The binder covers a mostly β-strand surface of the curli assembly protein CsgC from Alcaligenaceae. Arginines, lysines and glutamates dot this patch, alongside tyrosines, valines and a pair of glycines, and a charged loop sits at one edge.

The target sequence: MITADSDIQAWLEAASRAQPSLIVPYVRSGHQATLRYRVEASKEGRSGKSVLKQGGSVTIYPGQAVNLGTMSLTREAGDVCSVVLSLYEKEKIVGNYRFDCPQISRGD

The starting antibody Fv: VH: DVQLVESGGGLVQPGGSLRLSCTVSGISVSNNLMTWVRQAPGKGLEYIGYIDYYGETDYADSVKGRFTISKDTSKNTVYLQMNSLRAEDTAVYYCARLAEALLGLDLWGQGTLVTVSS VL: DIQMTQSPSTLSASVGDRVTITCQSSQNVGDDYGISWYQQKPGKAPKLLIYWADELKSGVPSRFSGSGSGTEFTLTISSLQPDDFATYYCAGADYDDRVTFGQGTKLEIK

All structures and binding effects here come from computation, not measurement. Numbering runs sequentially along each chain, not by an antibody scheme. Each step is compared with the current lead, initially the starting design, and its substitutions carry forward only if it takes over.

Heavy-chain Y54D + A101S with light-chain Y51L + Y95N is predicted to destabilize the complex severely. No reliable pose emerges. In the lead, light-chain Tyr51 rests on the target's Lys90 and Glu91, and light-chain Tyr95 covers its Arg38, Gln54 and Gly55. Losing several aromatic rings together may remove too much contact surface.

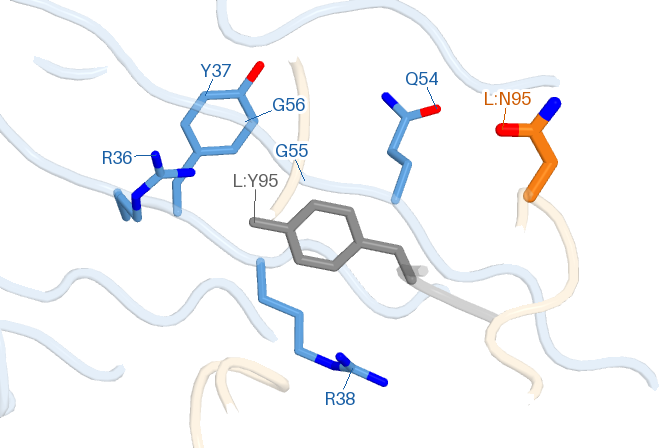
Light-chain Y95N, overlaid on the earlier pose near target Arg38, Gln54 and Gly55, with the old side chain gray, the new one orange and the target blue. The close-ups each come from a single predicted structure, whose polar contacts are dashed; the text goes by what most predictions agree on, which may be fewer bonds.

My verdict on the prediction for heavy-chain Y54S + L102R with light-chain Y51R + Y95L is much worse. Again the model cannot place the binder with confidence. The same tyrosines go, and arginines replace residues that lay against target Glu91, bringing positive charge to a surface already rich in it.

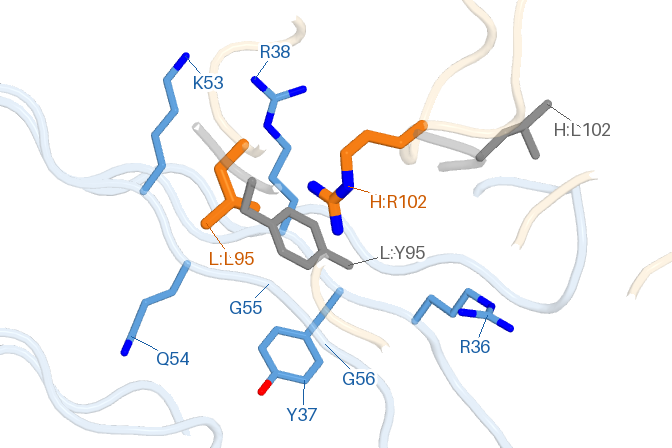
Light-chain Y95L and heavy-chain L102R, with target Arg36, Arg38, Lys53 and Gln54.

Swapped into the current lead, heavy-chain A101S + L103F sharply impairs predicted binding. The serine still meets target Tyr88, and the phenylalanine, like the leucine, only grazes target Arg38. Light-chain Tyr95 slips off Arg38 and light-chain Lys57 stops packing against target Glu91, though light-chain Glu55 gains a salt bridge to target Arg36. These shifts don't readily explain so large a drop.

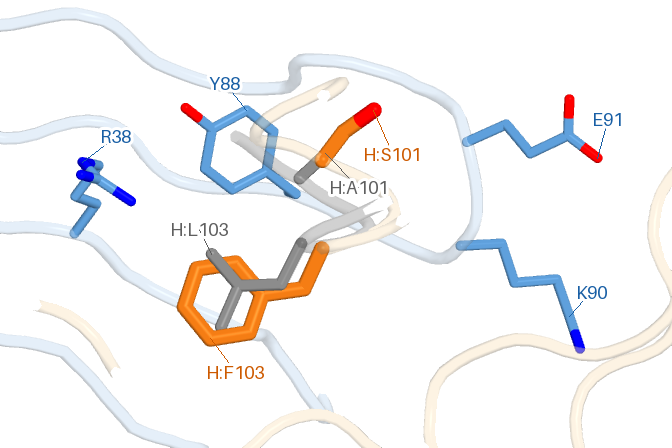
Heavy-chain A101S + L103F, with target Arg38, Tyr88, Lys90 and Glu91.

Heavy-chain E100P stabilizes the modelled complex and becomes the lead. The CDR-H3 glutamate formed a salt bridge with target Arg38 but also sat close to the like-charged target Glu40. Proline keeps the packing on Arg38 without the charge, and heavy-chain Tyr54 gains a hydrogen bond to Glu40. Relieving the repulsion seems worth the lost salt bridge, and proline may also stiffen the loop.

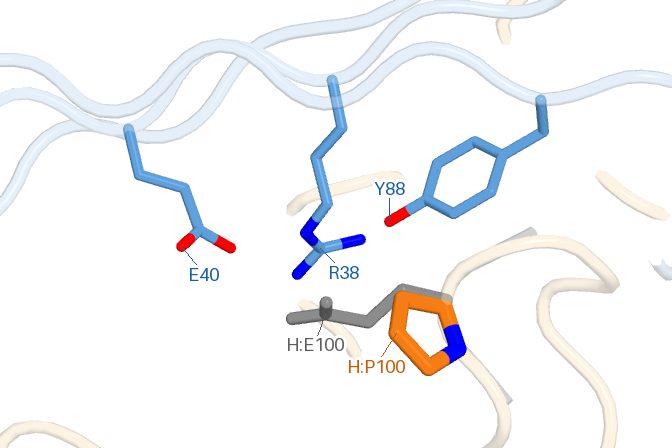
Heavy-chain E100P, with target Arg38, Glu40 and Tyr88.

In a word, heavy-chain Y53K + E56Q is predicted to be better, and both substitutions carry forward. In CDR-H2, the tyrosine that leaned on target Glu40 becomes a lysine that forms a salt bridge with it. The glutamine only brushes target Val51 and Lys53, where the glutamate packed against Val51. The new charge pair is a plausible cause, though neither substitution is tested alone.

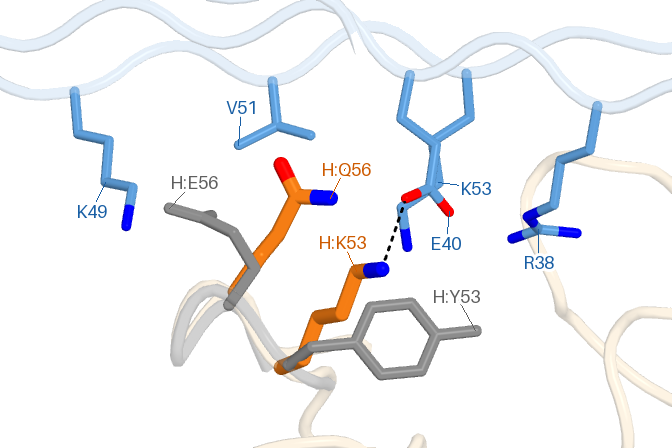
Heavy-chain Y53K + E56Q, with target Glu40, Val51 and Lys53.

Light-chain S58G + Y95L weakens predicted binding. Glycine keeps the backbone hydrogen bond to target Glu91 but has no hydroxyl for the side-chain one. Leucine still covers target Gln54 and Gly55 but no longer reaches Arg38. Either loss could contribute.

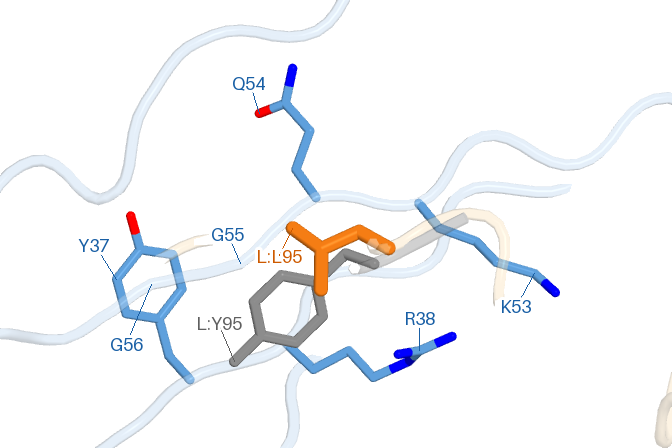
Light-chain Y95L, with target Arg38, Gln54 and Gly55.

Light-chain S58T leaves the computed stability about unchanged, so the lead keeps serine. Threonine also has a hydroxyl and preserves both the backbone and side-chain hydrogen bonds to target Glu91.

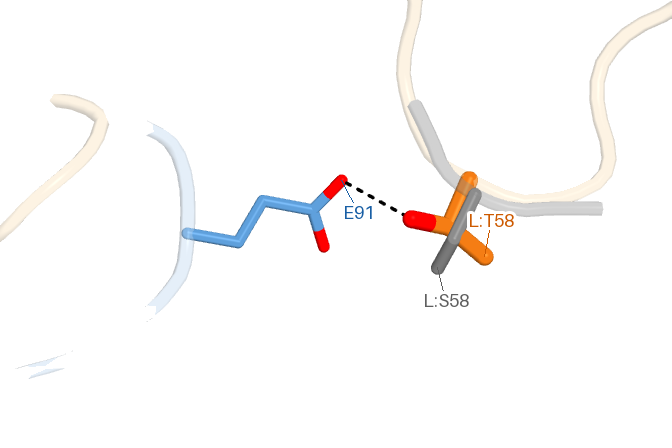
Light-chain S58T, with target Glu91.

Heavy-chain Y54T with light-chain D31N comes out far worse in the prediction. Heavy-chain Tyr54 had hydrogen-bonded to target Glu40 and Lys49 while lying across Ser42 and Val51; the short threonine merely skims Lys49. The light-chain asparagine loses the aspartate's hydrogen bonds to target Arg36 and Ser57. The heavy-chain Lys53 salt bridge also disappears, so both chains seem to lose their grip.

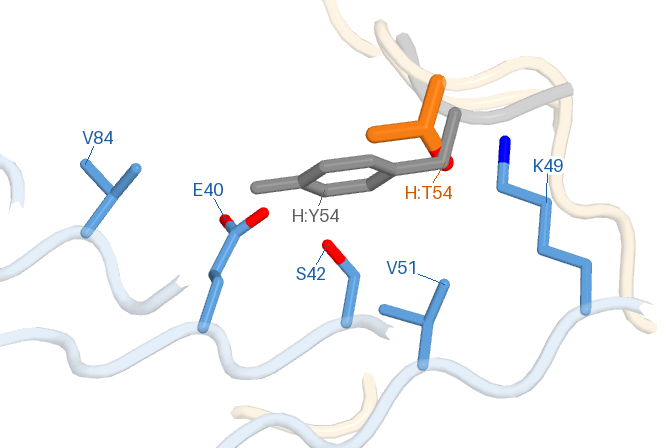
Heavy-chain Y54T, with target Glu40, Ser42, Lys49 and Val51.

Placed in the current lead, heavy-chain K53A + L102F greatly impairs modelled binding. Alanine cannot replace the salt bridge to target Glu40. Phenylalanine leaves the leucine's spot against target Glu91 and hardly reaches Arg36, while heavy-chain Pro100 comes off target Arg38. A new hydrogen bond from light-chain Tyr51 to the Glu91 backbone apparently cannot compensate.

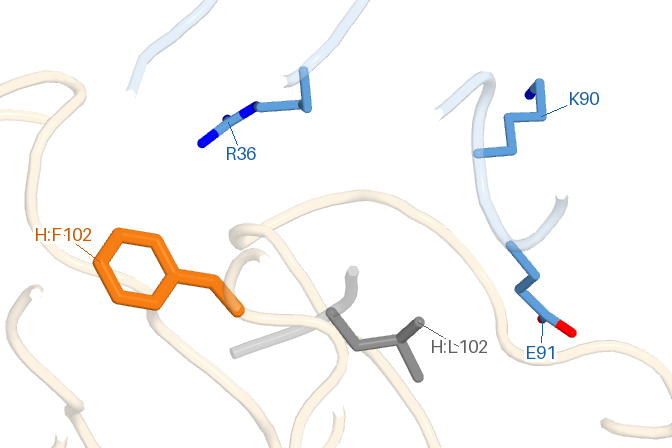
Heavy-chain L102F, with target Arg36, Lys90 and Glu91.

Light-chain Y95T leaves the predicted complex about as stable as before and is not kept. Threonine holds target Gln54 but gives up Arg38 and Gly55, and heavy-chain Pro100 also loses Arg38. The contacts don't explain this tolerance, but it suggests the ring is dispensable.

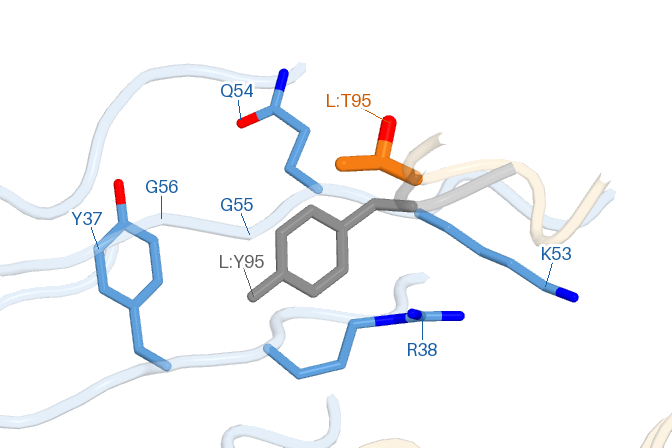
Light-chain Y95T, with target Arg38, Gln54 and Gly55.

The forecast for heavy-chain D52S + Y54G + L102A with light-chain E55I is much worse. There is no dependable pose to inspect. The substitutions remove the acids that paired with target Lys53 and Lys90, along with side chains that packed on target Val51 and Glu91, probably too much to lose at once.

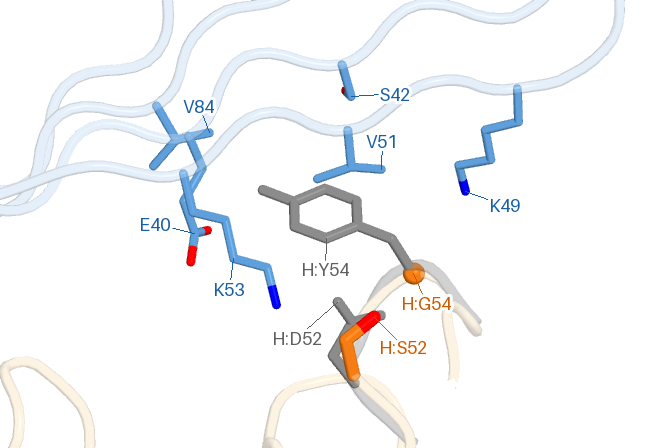
Heavy-chain D52S + Y54G, overlaid on the earlier pose near target Glu40, Val51 and Lys53.

Light-chain Y51N + Y95M reduces predicted binding. Methionine keeps target Gln54 and Gly55 and makes a backbone hydrogen bond to Arg38, but asparagine scarcely meets target Glu91, where the framework tyrosine packed. Heavy-chain Leu102 loses Glu91 too, among other shifts. Since threonine was tolerated at light-chain position 95, I suspect Y51N, though it isn't isolated.

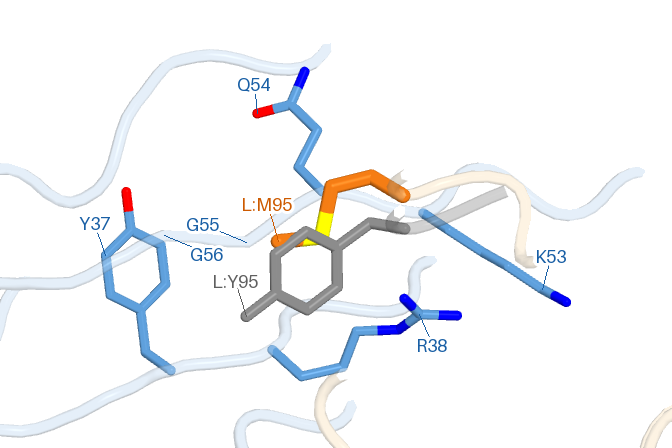
Light-chain Y95M, with target Arg38, Gln54 and Gly55.

Heavy-chain L102Y with light-chain S58D + Y95W + D97R strongly destabilizes the computed complex. The binder's position becomes uncertain. Light-chain Asp97 had bridged target Arg38 and Lys53, so arginine there would face positive charges, while aspartate at light-chain position 58 would face target Glu91. Repulsion at both sites is a reasonable guess.

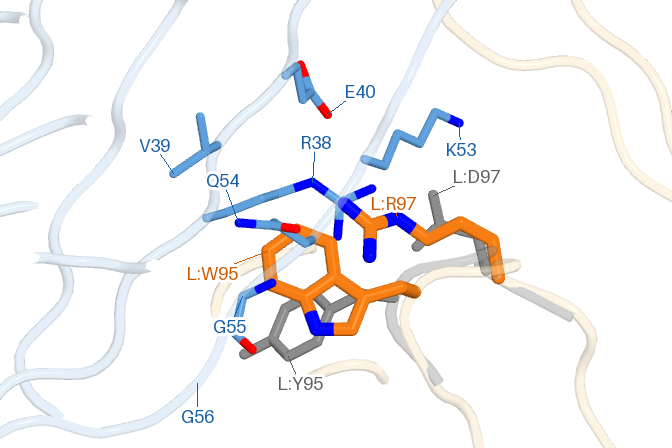
Light-chain Y95W + D97R, overlaid on the earlier pose near target Arg38, Lys53 and Gln54.

Summed up, heavy-chain Y54D + A101I with light-chain V29A + Y95F is predicted to be far worse. Isoleucine extends the alanine's contact with target Tyr88 to Arg36, Tyr37 and Arg38, phenylalanine packs as the tyrosine did, and light-chain position 29 stays off the target. The aspartate, however, trades heavy-chain Tyr54's contacts for a negative charge beside target Glu40, making it the likeliest culprit.

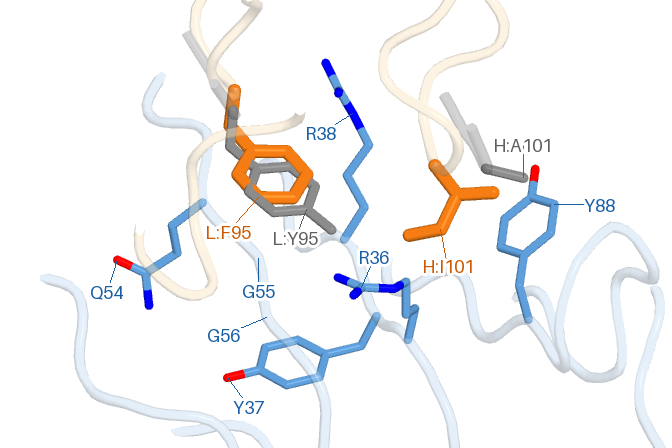
Light-chain Y95F and heavy-chain A101I, with target Arg36, Arg38, Gln54 and Tyr88.

Swapping in heavy-chain A101L with light-chain D97G badly impairs expected binding. Leucine sits on target Tyr88 as alanine did, but glycine abandons the salt bridges to target Arg38 and Lys53. Light-chain Tyr95 picks up hydrogen bonds nearby, which appear a poor substitute for that charge pairing.

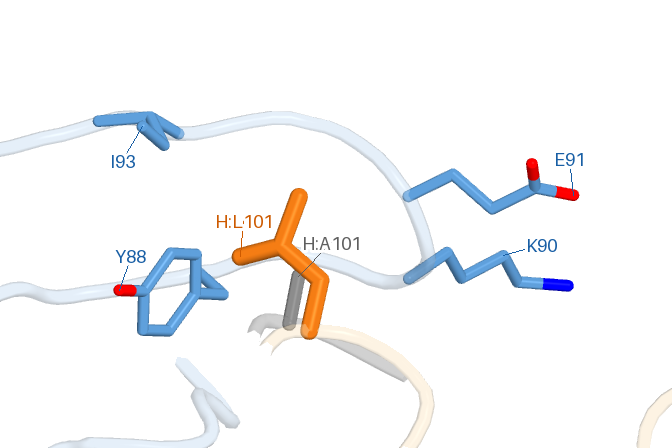
Heavy-chain A101L, with target Tyr88, Lys90 and Glu91.

Light-chain Y51F leaves modelled stability essentially unchanged, and the tyrosine stays. Phenylalanine keeps the packing on target Glu91 and adds Lys90, while heavy-chain Pro100 drifts off target Tyr88. The ring seems to matter more here than the hydroxyl.

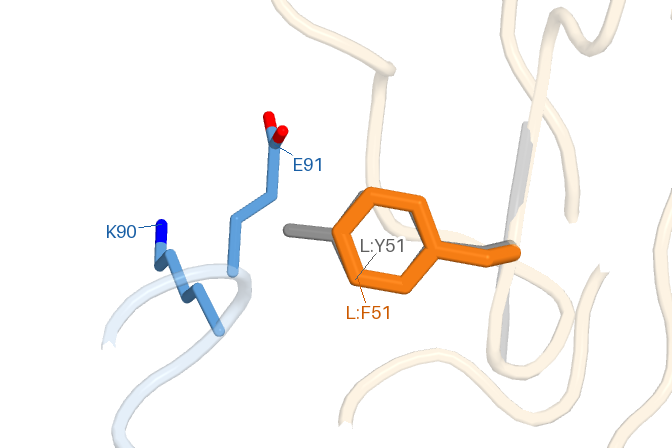
Light-chain Y51F, with target Lys90 and Glu91.

My reading of heavy-chain Y54H + L102F with light-chain D31T + L56F is that it is predicted to do much worse. Histidine keeps the hydrogen bonds to target Glu40 and Lys49 but packs less broadly, and threonine keeps target Arg36 but loses Ser57. Neither phenylalanine holds the target. Target Glu91 loses packing from heavy-chain Leu102 and light-chain Lys57, plus a hydrogen bond from light-chain Ser58, so a loosened hold on that loop may be responsible.

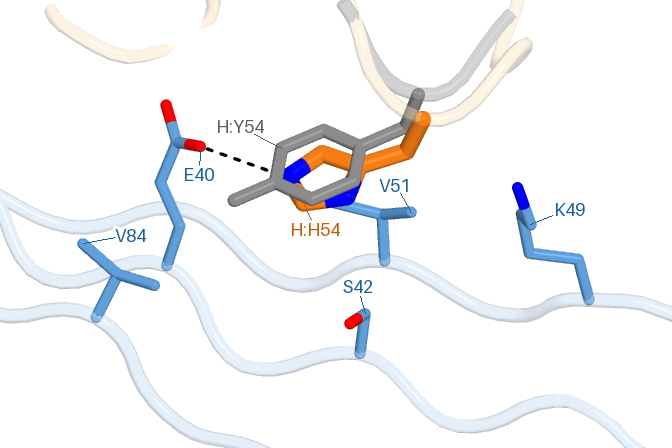
Heavy-chain Y54H, with target Glu40, Ser42, Lys49 and Val51.

Added to the current lead, heavy-chain K53Y + G55D + L98F with light-chain D94G boosts predicted binding and takes over. The restored tyrosine replaces the salt bridge to target Glu40 with a hydrogen bond and packing. The other substituted positions make no lasting target contact, before or after, but may reshape their loops. Light-chain Tyr95 gains a hydrogen bond to the target's Tyr37 backbone, while light-chain Asp31 loses its bond to target Arg36. No single substitution can claim the credit.

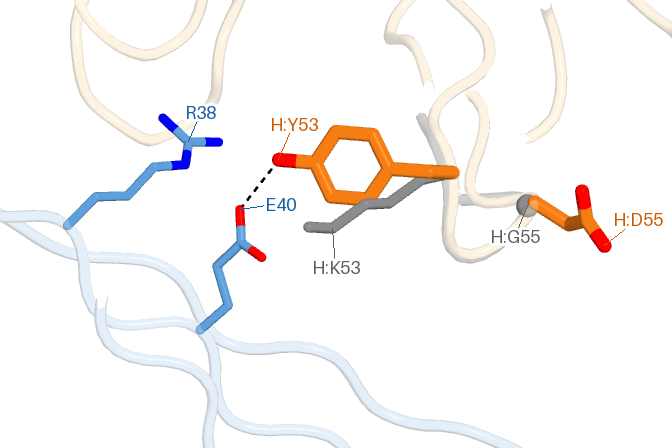
Heavy-chain K53Y + G55D, with target Arg38 and Glu40.

That design is the best overall, with a confidently modelled interface and far better predicted binding than the start. It carries heavy-chain G55D + E56Q + L98F + E100P and light-chain D94G.

Its sequence: VH: DVQLVESGGGLVQPGGSLRLSCTVSGISVSNNLMTWVRQAPGKGLEYIGYIDYYDQTDYADSVKGRFTISKDTSKNTVYLQMNSLRAEDTAVYYCARFAPALLGLDLWGQGTLVTVSS VL: DIQMTQSPSTLSASVGDRVTITCQSSQNVGDDYGISWYQQKPGKAPKLLIYWADELKSGVPSRFSGSGSGTEFTLTISSLQPDDFATYYCAGAGYDDRVTFGQGTKLEIK

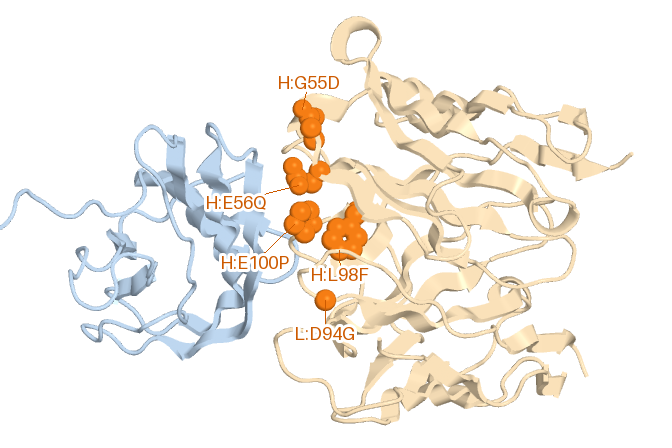
The final complex, with the target pale blue, the binder pale orange and side chains that differ from the start as orange spheres.

So what does this target want? Around its Glu40, the predictions favor hydrogen-bond donors with packing surface: tyrosine at heavy-chain position 54, and tyrosine or lysine at 53. They also favor uncharged proline at heavy-chain position 100, the only improvement traced to a single substitution. Its Arg38 and Lys53 appear to want acidic partners, supplied by light-chain Asp97 and heavy-chain Asp52.

At the target's Lys90 and Glu91 loop, the predictions favor an aromatic ring at light-chain position 51, a small hydroxyl side chain at light-chain 58 and leucine at heavy-chain 102, with light-chain Lys57 pairing with Glu91. Light-chain position 95 accepts tyrosine or threonine. The models argue against acids that crowd target Glu40 and positive charge facing target Arg38 and Lys53. Every design that replaces heavy-chain Tyr54, Ala101 or Leu102, or light-chain Asp97, is predicted to fare far worse, but always alongside other substitutions, so those warnings are less certain individually.